# Minibinder design against dTTP/UTP pyrophosphatase

Target, dTTP/UTP pyrophosphatase: MAHEAIVLASASPRRHALLREAGLAFDVLAANVDESLDGAPEPEAAAAELAQRKAAAVRESLGDGAQGRWLIGADTIVAVPASQGWLLLGKAADSREAAGMLRSLSGTTHRVVTGVCVLGIAAGGRATAHAATETTAVTMRELTAEEIDAYVASGEWRDKAGGYAIQESADRFVTELTGGGFDNVVGLPVALTLELLESAGAPLPLRGGQR

Starting binder: MELNKENLSEVKGKEKLYGREVTALYFPFEGKEATLYVDVKNDIIFIPDLELGREVAKQDEEFFDKLFELAKE

Predicted starting complex, target first:
Amino acid sequence: MAHEAIVLASASPRRHALLREAGLAFDVLAANVDESLDGAPEPEAAAAELAQRKAAAVRESLGDGAQGRWLIGADTIVAVPASQGWLLLGKAADSREAAGMLRSLSGTTHRVVTGVCVLGIAAGGRATAHAATETTAVTMRELTAEEIDAYVASGEWRDKAGGYAIQESADRFVTELTGGGFDNVVGLPVALTLELLESAGAPLPLRGGQR
Amino acid sequence: MELNKENLSEVKGKEKLYGREVTALYFPFEGKEATLYVDVKNDIIFIPDLELGREVAKQDEEFFDKLFELAKE
């Protein structure tokens, strides 16, 4: 059975779909990683570090099977302005936490930050790491308690950073996106990911089918 | 200046990247100072620049051997 040269180191169905829609051929393999962070890092630094950990964990899981391949790690953080710096929101553990996240996002402009790390693994097993972040500023209108309760009851918050999914019914909460793209808010900045893959020497589909 | 194993700089320092200490190797590239960050323990080279990444991707094992030797001191 042939293996693809590129591995998406993420279990996210949204990231999988985004890369498939861009025409990329890849395998999927994810590993659990410790997502704890030292200190109070800026959102971009946090997302980049976690993306690197996810790619590195899959490299370790593949062992020699990683040689000659490119591993894509990604992490998405929702950052809410706070009195001192940023409050970083990951995935909610339950419905109560999801409601709390939505109350924190209500009436704010917050940042959705995705870090992407591409590890290119040489035949000898040494790696190059190519990483970057994309930030989209998302403005959410004031939400009523009833709107929050209804959204949480729907279950759309599950497995979403910040407790909402912009590509489903939560788009009616959002009034503006600036700086970065919609795909970044969904879960992966595709154009940036392709730039990192190219920088790492990964085989990409030819534009326009030219050969 | 083209990047290859003969052009690697011996100018280096210690920096932090992604919560770990790395050896930074500094060298001239395309009219400015560029950096490669080496994590010797994990056999990883962190590349902060897309164009530099393309040049590193062209290199052979001898380039990487030299790079890691410089990082070890």

All structures and binding effects here were computed, not measured, and would need confirming by experiment.

## 1. F46->M, L50->I

With F46->M and L50->I, predicted binding came out weaker than for the starting design, which remained the incumbent. On the binder strand that paired with the target, F46 had rested against target Q52 and A129, whereas methionine only grazed them. In the binder's first helix, I50 still met target E195 and L196 but stopped packing against S199. Binder E61 also lost its salt bridge to target R126, although binder R54 gained one to target E195. Looser packing at either mutated site may have been responsible.

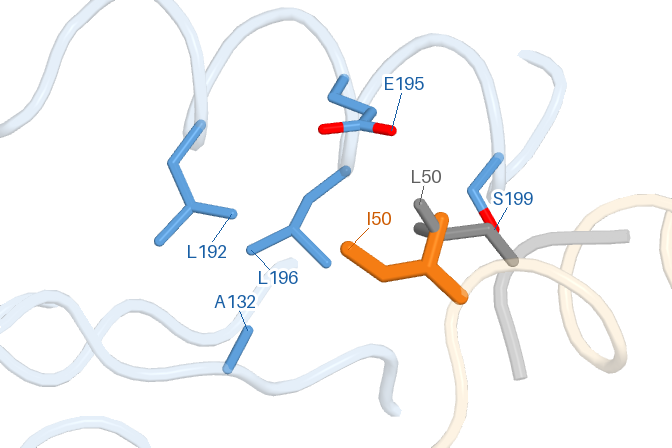
L50->I near target E195, L196 and S199, with the old side chain in gray, the new one in orange and target residues in blue. Only one of the repeated predictions is pictured each time, with dashes for its possible hydrogen bonds; the text counts only contacts that most of the models share.

## 2. G19->Y, F46->S, I47->L, L50->V

The mutant carried G19->Y, F46->S, I47->L and L50->V; predicted target binding was greatly diminished. Binder loop residue Y19 reached target L37, D38 and E49, and L47 kept the old strand contacts. However, S46 exchanged aromatic packing for a hydrogen bond to target Q52, and the shorter V50 lost target L196. The lost nonpolar contact plausibly outweighed the gains.

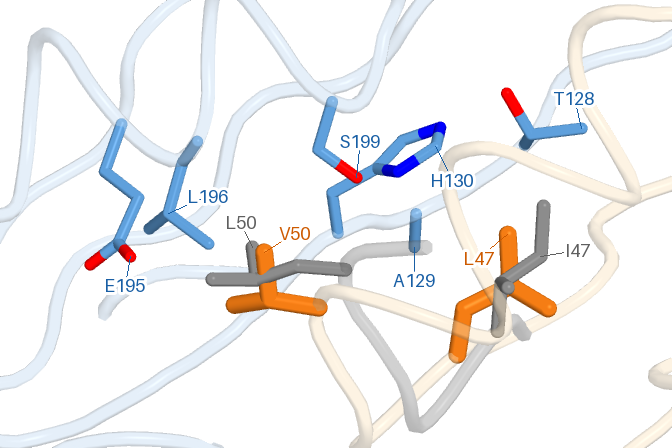
I47->L and L50->V beside target T128, H130, E195 and L196.

## 3. Y26->F, R54->K

Computed against the incumbent, Y26->F with R54->K was flat for binding. Binder position 26, on the second strand, had no lasting target contact either way. In the first helix, lysine retained arginine's salt bridge to target E198 and backbone hydrogen bond to target S199, suggesting that either positive side chain could serve. Neither mutation was kept.

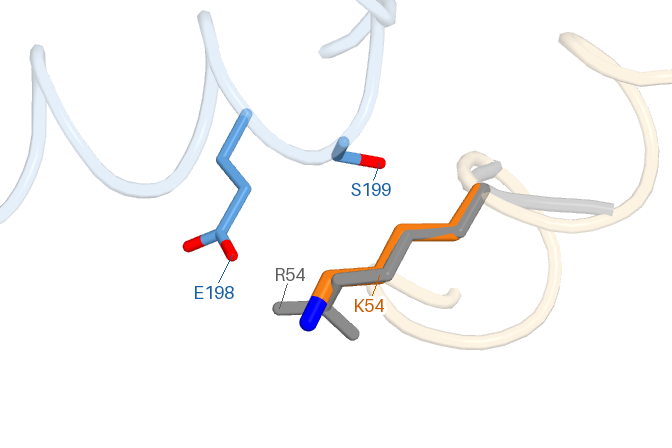
R54->K with target E198 and S199.

## 4. G19->K, D43->V, I47->Y, A57->W

With G19->K, D43->V, I47->Y and A57->W, modelled binding came out far weaker than for the incumbent. The mutant could not be placed reliably, so its contacts were unknown. Binder D43 and I47 had made backbone hydrogen bonds to target A127 and A129, while A57 had skimmed target S199 to G201. Large rings at 47 and 57 may have crowded the interface.

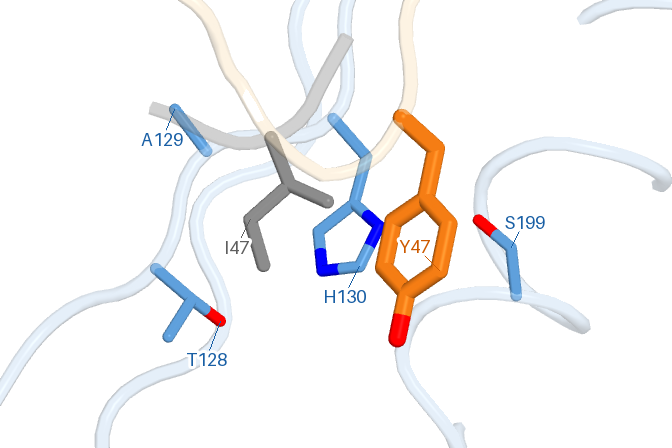
I47->Y with target T128, A129, H130 and S199.

## 5. V11->K, Y18->F, R20->Y, F46->I

This mutant combined V11->K, Y18->F, R20->Y and F46->I; expected binding was sharply diminished. Binder loop position 11 made no steady contact. The other three had all engaged Q52 on a target helix, Y18 and F46 by packing and R20 by a hydrogen bond. Afterwards only a glancing contact from Y20 remained there. Their combined retreat from target Q52 may explain the drop, but no single mutation could be blamed.

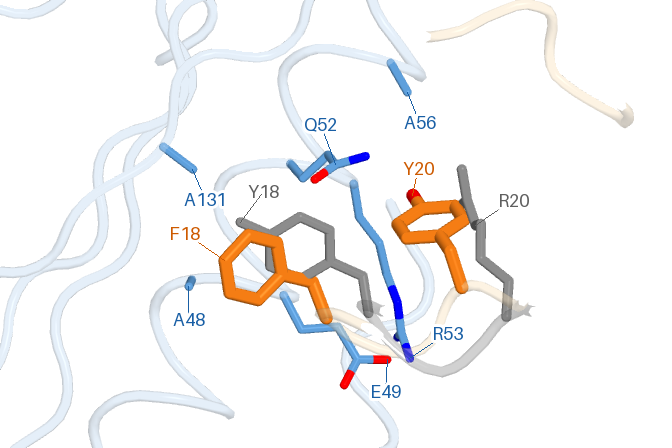
Y18->F and R20->Y near target A48, E49, Q52 and R53.

## 6. I44->A, F46->S, D49->N, R54->Y

Relative to the incumbent, the computed outcome of I44->A, F46->S, D49->N and R54->Y was strongly negative for binding. No dependable bound structure emerged. Alanine and serine removed much of the hydrophobic bulk that had covered target A127 and A129, and tyrosine lacked the charge that had paired with target E198. Either loss could have mattered. Binder loop residue D49 had only brushed target S199.

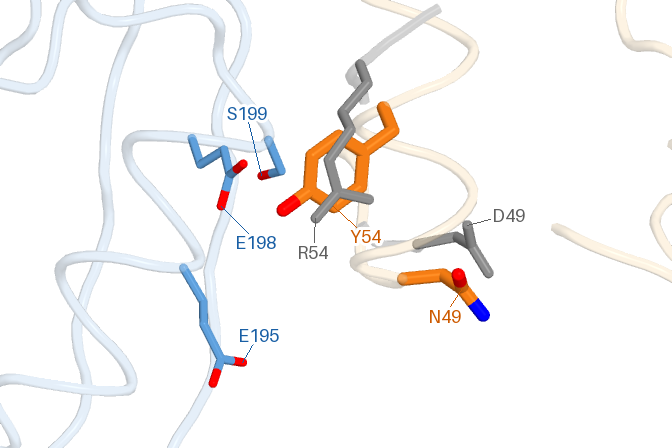
R54->Y and D49->N with target E195, E198 and S199.

## 7. G19->K, A57->Y

With G19->K and A57->Y, predicted binding came out much weaker than for the incumbent. Both binder positions had scarcely met the target before. Now K19 formed a salt bridge with target D38, and Y57 lay against target W70, A200 and G201. These added contacts did not explain the result. Possibly the loop needed glycine's flexibility, or the helix needed a small residue at 57.

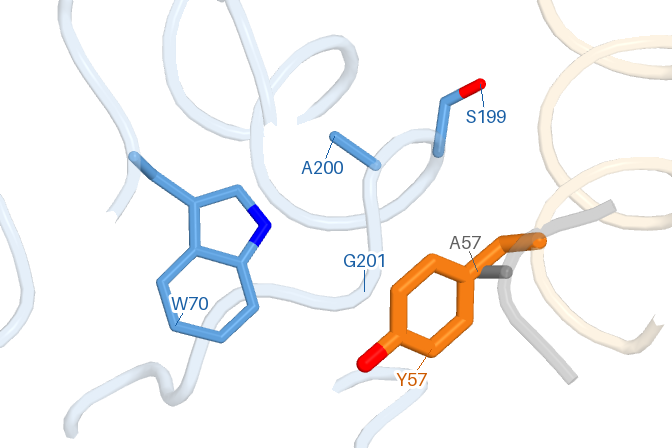
A57->Y beside target W70, A200 and G201.

## 8. I44->W, F46->Y, F64->D, D65->Q

The mutations were I44->W, F46->Y, F64->D and D65->Q; modelled binding was severely diminished. The binder's placement was too uncertain to assign contacts. Tryptophan may have been too large where I44 had met target A127. In the binder's second helix, Q65 lacked the charge that had bridged to target R126, and D64 put a charge in place of a hydrophobic ring.

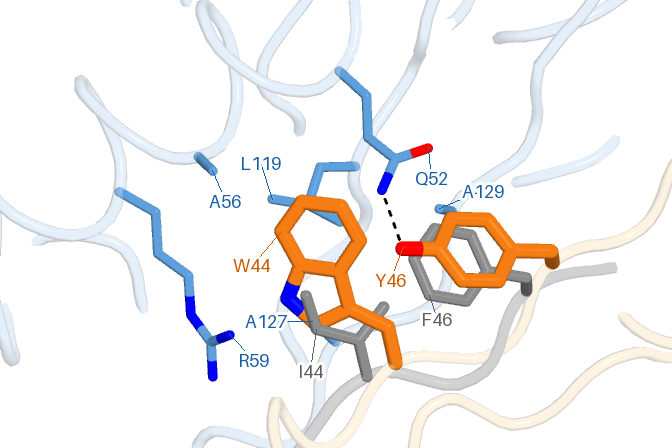
I44->W and F46->Y with target Q52, L119, A127 and A129.

## 9. D43->G, R54->K

Computed against the incumbent, D43->G with R54->K left binding about level and was not adopted. Glycine gave up contacts with target R59 and R126 but kept the backbone pairing with target A127, and K54 again bridged to target E198. At binder position 43, the backbone apparently mattered more than the side chain.

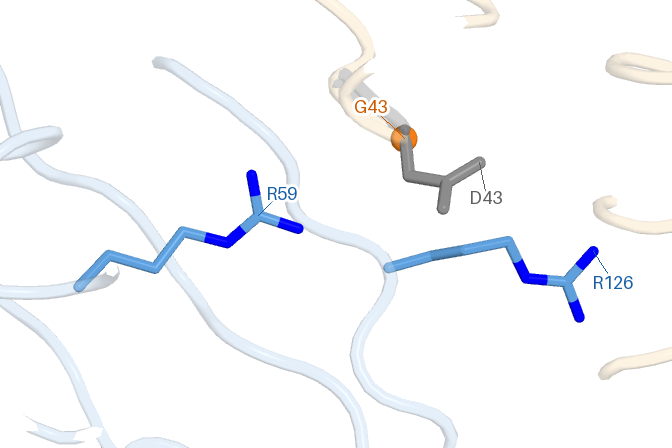
D43->G near target R59 and R126.

## 10. R20->H, D49->L, G53->Y, R54->L

With R20->H, D49->L, G53->Y and R54->L, expected binding came out far below the incumbent's. Binder H20 still hydrogen-bonded to target Q52, L49 made little contact, and Y53 spread across target T128, H130, S199 and A200. But L54 lost the salt bridge to target E198, and binder positions 50 and 54 both lost their hydrogen bonds to target S199. New packing seemed a poor substitute for the helix's polar anchors.

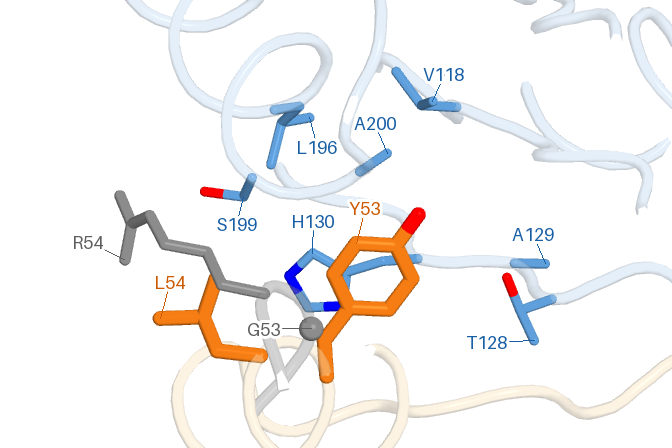
G53->Y and R54->L among target T128, H130, S199 and A200.

## 11. L25->F, K72->R

The mutant carried L25->F and K72->R; predicted target binding was diminished. Neither binder site, in the second strand and second helix respectively, held a steady target contact before or after. The contacts therefore offered no explanation, although an effect on the binder's own fold was possible.

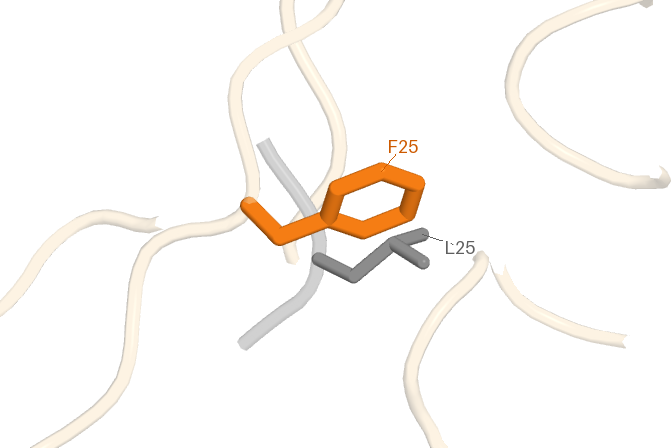
L25->F, with no target residue near enough to draw.

## 12. N42->D, I45->V

Computed against the incumbent, N42->D with I45->V was positive for binding, and this mutant became the incumbent. Binder loop residue D42 kept the backbone hydrogen bond to target R59, and V45 kept the strand pairing with target A127 and A129. At target Q52, binder Y18 gained a backbone hydrogen bond while binder F46 lost its packing. A negative charge near target R59 may have helped, and valine suits strands, but the two effects were not separated.

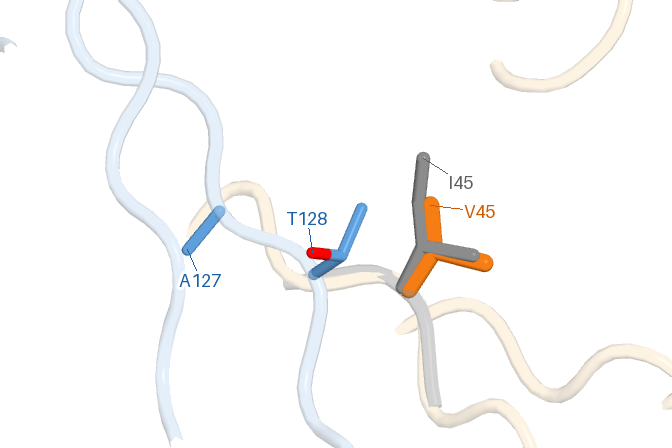
I45->V beside target A127 and T128.

## 13. R20->N, V45->R, F46->I, E61->D

With R20->N, V45->R, F46->I and E61->D, modelled binding came out far weaker than for the new incumbent. No trustworthy arrangement of the complex was found. Asparagine may have been too short to reach target Q52 as R20 had, and a long, charged residue at 45 may have upset the pairing with target A127 and A129.

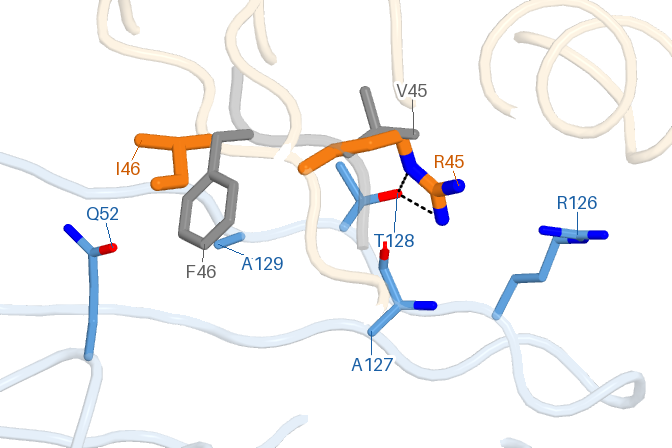
V45->R and F46->I with target Q52, R126, A127 and A129.

## 14. Y18->F, A57->T

This mutant paired Y18->F with A57->T; expected binding was greatly diminished. Its position on the target was unresolved. Binder Y18 had lain against target A48, E49, Q52 and A131, and phenylalanine removed only its hydroxyl. A57 had lightly touched target S199. As earlier mutants with larger residues at 57 had also fared badly, threonine, which is branched and less suited to helices, was the likelier cause.

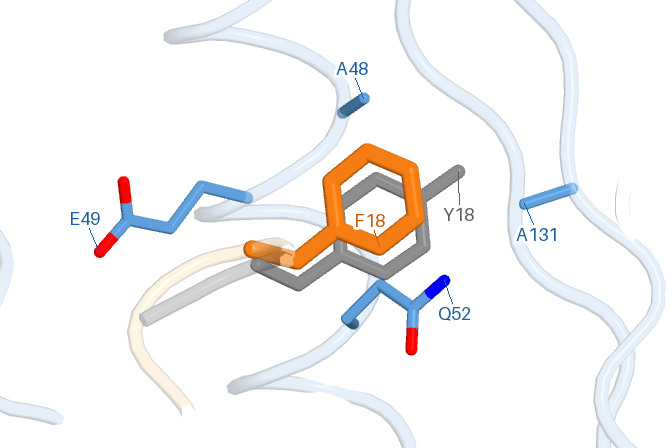
Y18->F with target A48, E49, Q52 and A131.

## 15. I47->V, L50->K

The computed outcome of I47->V and L50->K was flat for binding, so the incumbent stayed. Binder V47 held its backbone pairing with target A129 but lost packing against target T128. K50 lost target L196 and gained a salt bridge to target E195, which may have offset the reduced nonpolar contact.

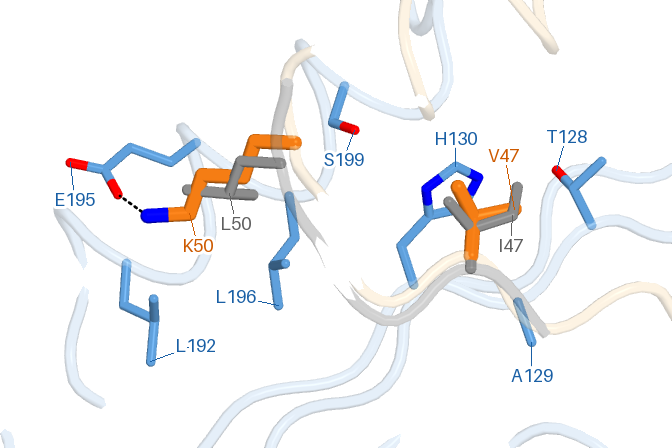
I47->V and L50->K near target T128, H130, E195 and L196.

## 16. Y18->F, I44->L, F46->I, P48->L

With Y18->F, I44->L, F46->I and P48->L, predicted binding came out stronger than for the incumbent, and all four were carried forward. Binder F18 kept tyrosine's contacts, including the backbone hydrogen bond to target Q52, and I46 still covered target A129. L44 extended its packing from target A127 to T128 and A129.

Binder L48 only grazed target A131, but neighbouring I47 gained a backbone hydrogen bond with that residue. Removing proline, which restricts the backbone, may have let the strand pairing run further. Binder G19 also gained a backbone hydrogen bond to target E49. No mutation was isolated, but Y18->F and F46->I were evidently tolerated here despite appearing in earlier poor mutants.

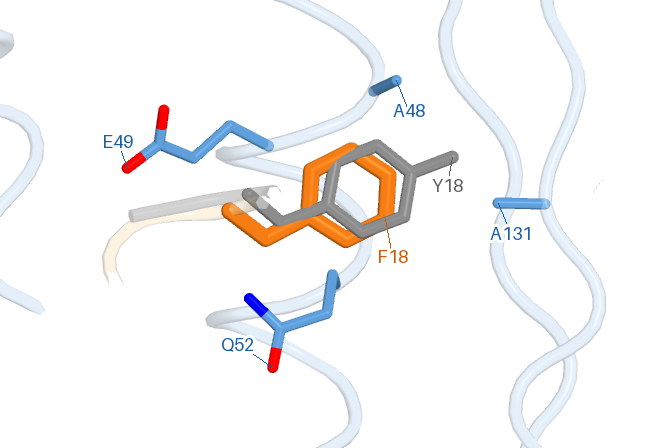
Y18->F beside target A48, E49, Q52 and A131.

## 17. I47->V, L50->P, G53->A, E61->K

The mutant carried I47->V, L50->P, G53->A and E61->K; modelled binding was sharply diminished. The binder shifted: V47 lost its pairing with target A129 and A131, P50 left target E195, L196 and S199, and A53 made no stable contact. The salt bridges from binder 61 to target R126 and from binder R54 to target E198 disappeared. Proline may have distorted the first helix's approach, and lysine may have repelled target R126.

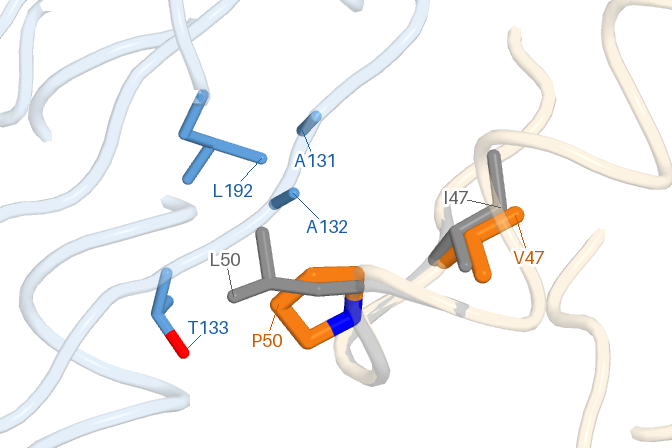
L50->P and I47->V near target A131, A132, T133 and L192, with the old binder overlaid on the new pose.

## 18. I47->V, L50->K

Computed against the updated incumbent, I47->V with L50->K was again flat for binding and was not kept. Binder V47 stayed paired with target A129 and met H130, but lost target T128 and the hydrogen bond to A131. K50 bridged to target E195 while retaining target L196, probably through its aliphatic stem. Gains and losses appeared to balance.

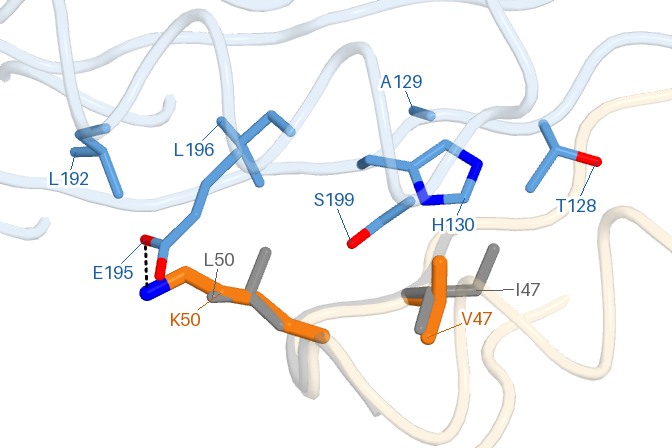
I47->V and L50->K beside target A129, H130, E195 and L196.

## What the target wants from a binder

The best design was mutant 16, predicted to bind better than the start and differing from it by Y18->F, N42->D, I44->L, I45->V, F46->I and P48->L.

Final binder: MELNKENLSEVKGKEKLFGREVTALYFPFEGKEATLYVDVKDDLVIILDLELGREVAKQDEEFFDKLFELAKE

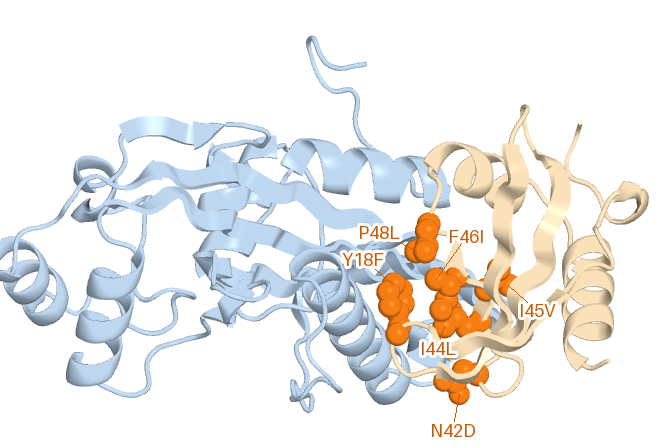
The final complex, with the target in pale blue, the binder in pale orange and side chains changed from the start as orange spheres.

The predictions favored a binder strand, positions 43 to 47, paired backbone to backbone with target A127, A129 and A131. Medium-sized aliphatic residues suited 44 to 47, flanked in the best design by aspartates at 42 and 43 and leucine at 48. Beside this strand, an aromatic ring at binder 18 and a hydrogen-bonding arginine at 20 engaged the target helix around Q52.

In the binder's first helix, the predictions favored leucine or lysine at 50 against target E195 and L196, a positive residue at 54 for target E198, and intact backbone hydrogen bonds to target S199. The second helix surrounded target R126 with acidic E61 and D65 and aromatic F64 and F68.

Mutants that enlarged binder G19, G53 or A57, removed the charge at 54, or put serine at 46 or proline at 50 were all predicted to bind far more weakly, sometimes despite added contacts. So were those with tryptophan at 44, arginine at 45 or tyrosine at 47. Each of these mutations came with others, so the case for avoiding any one of them remained an inference.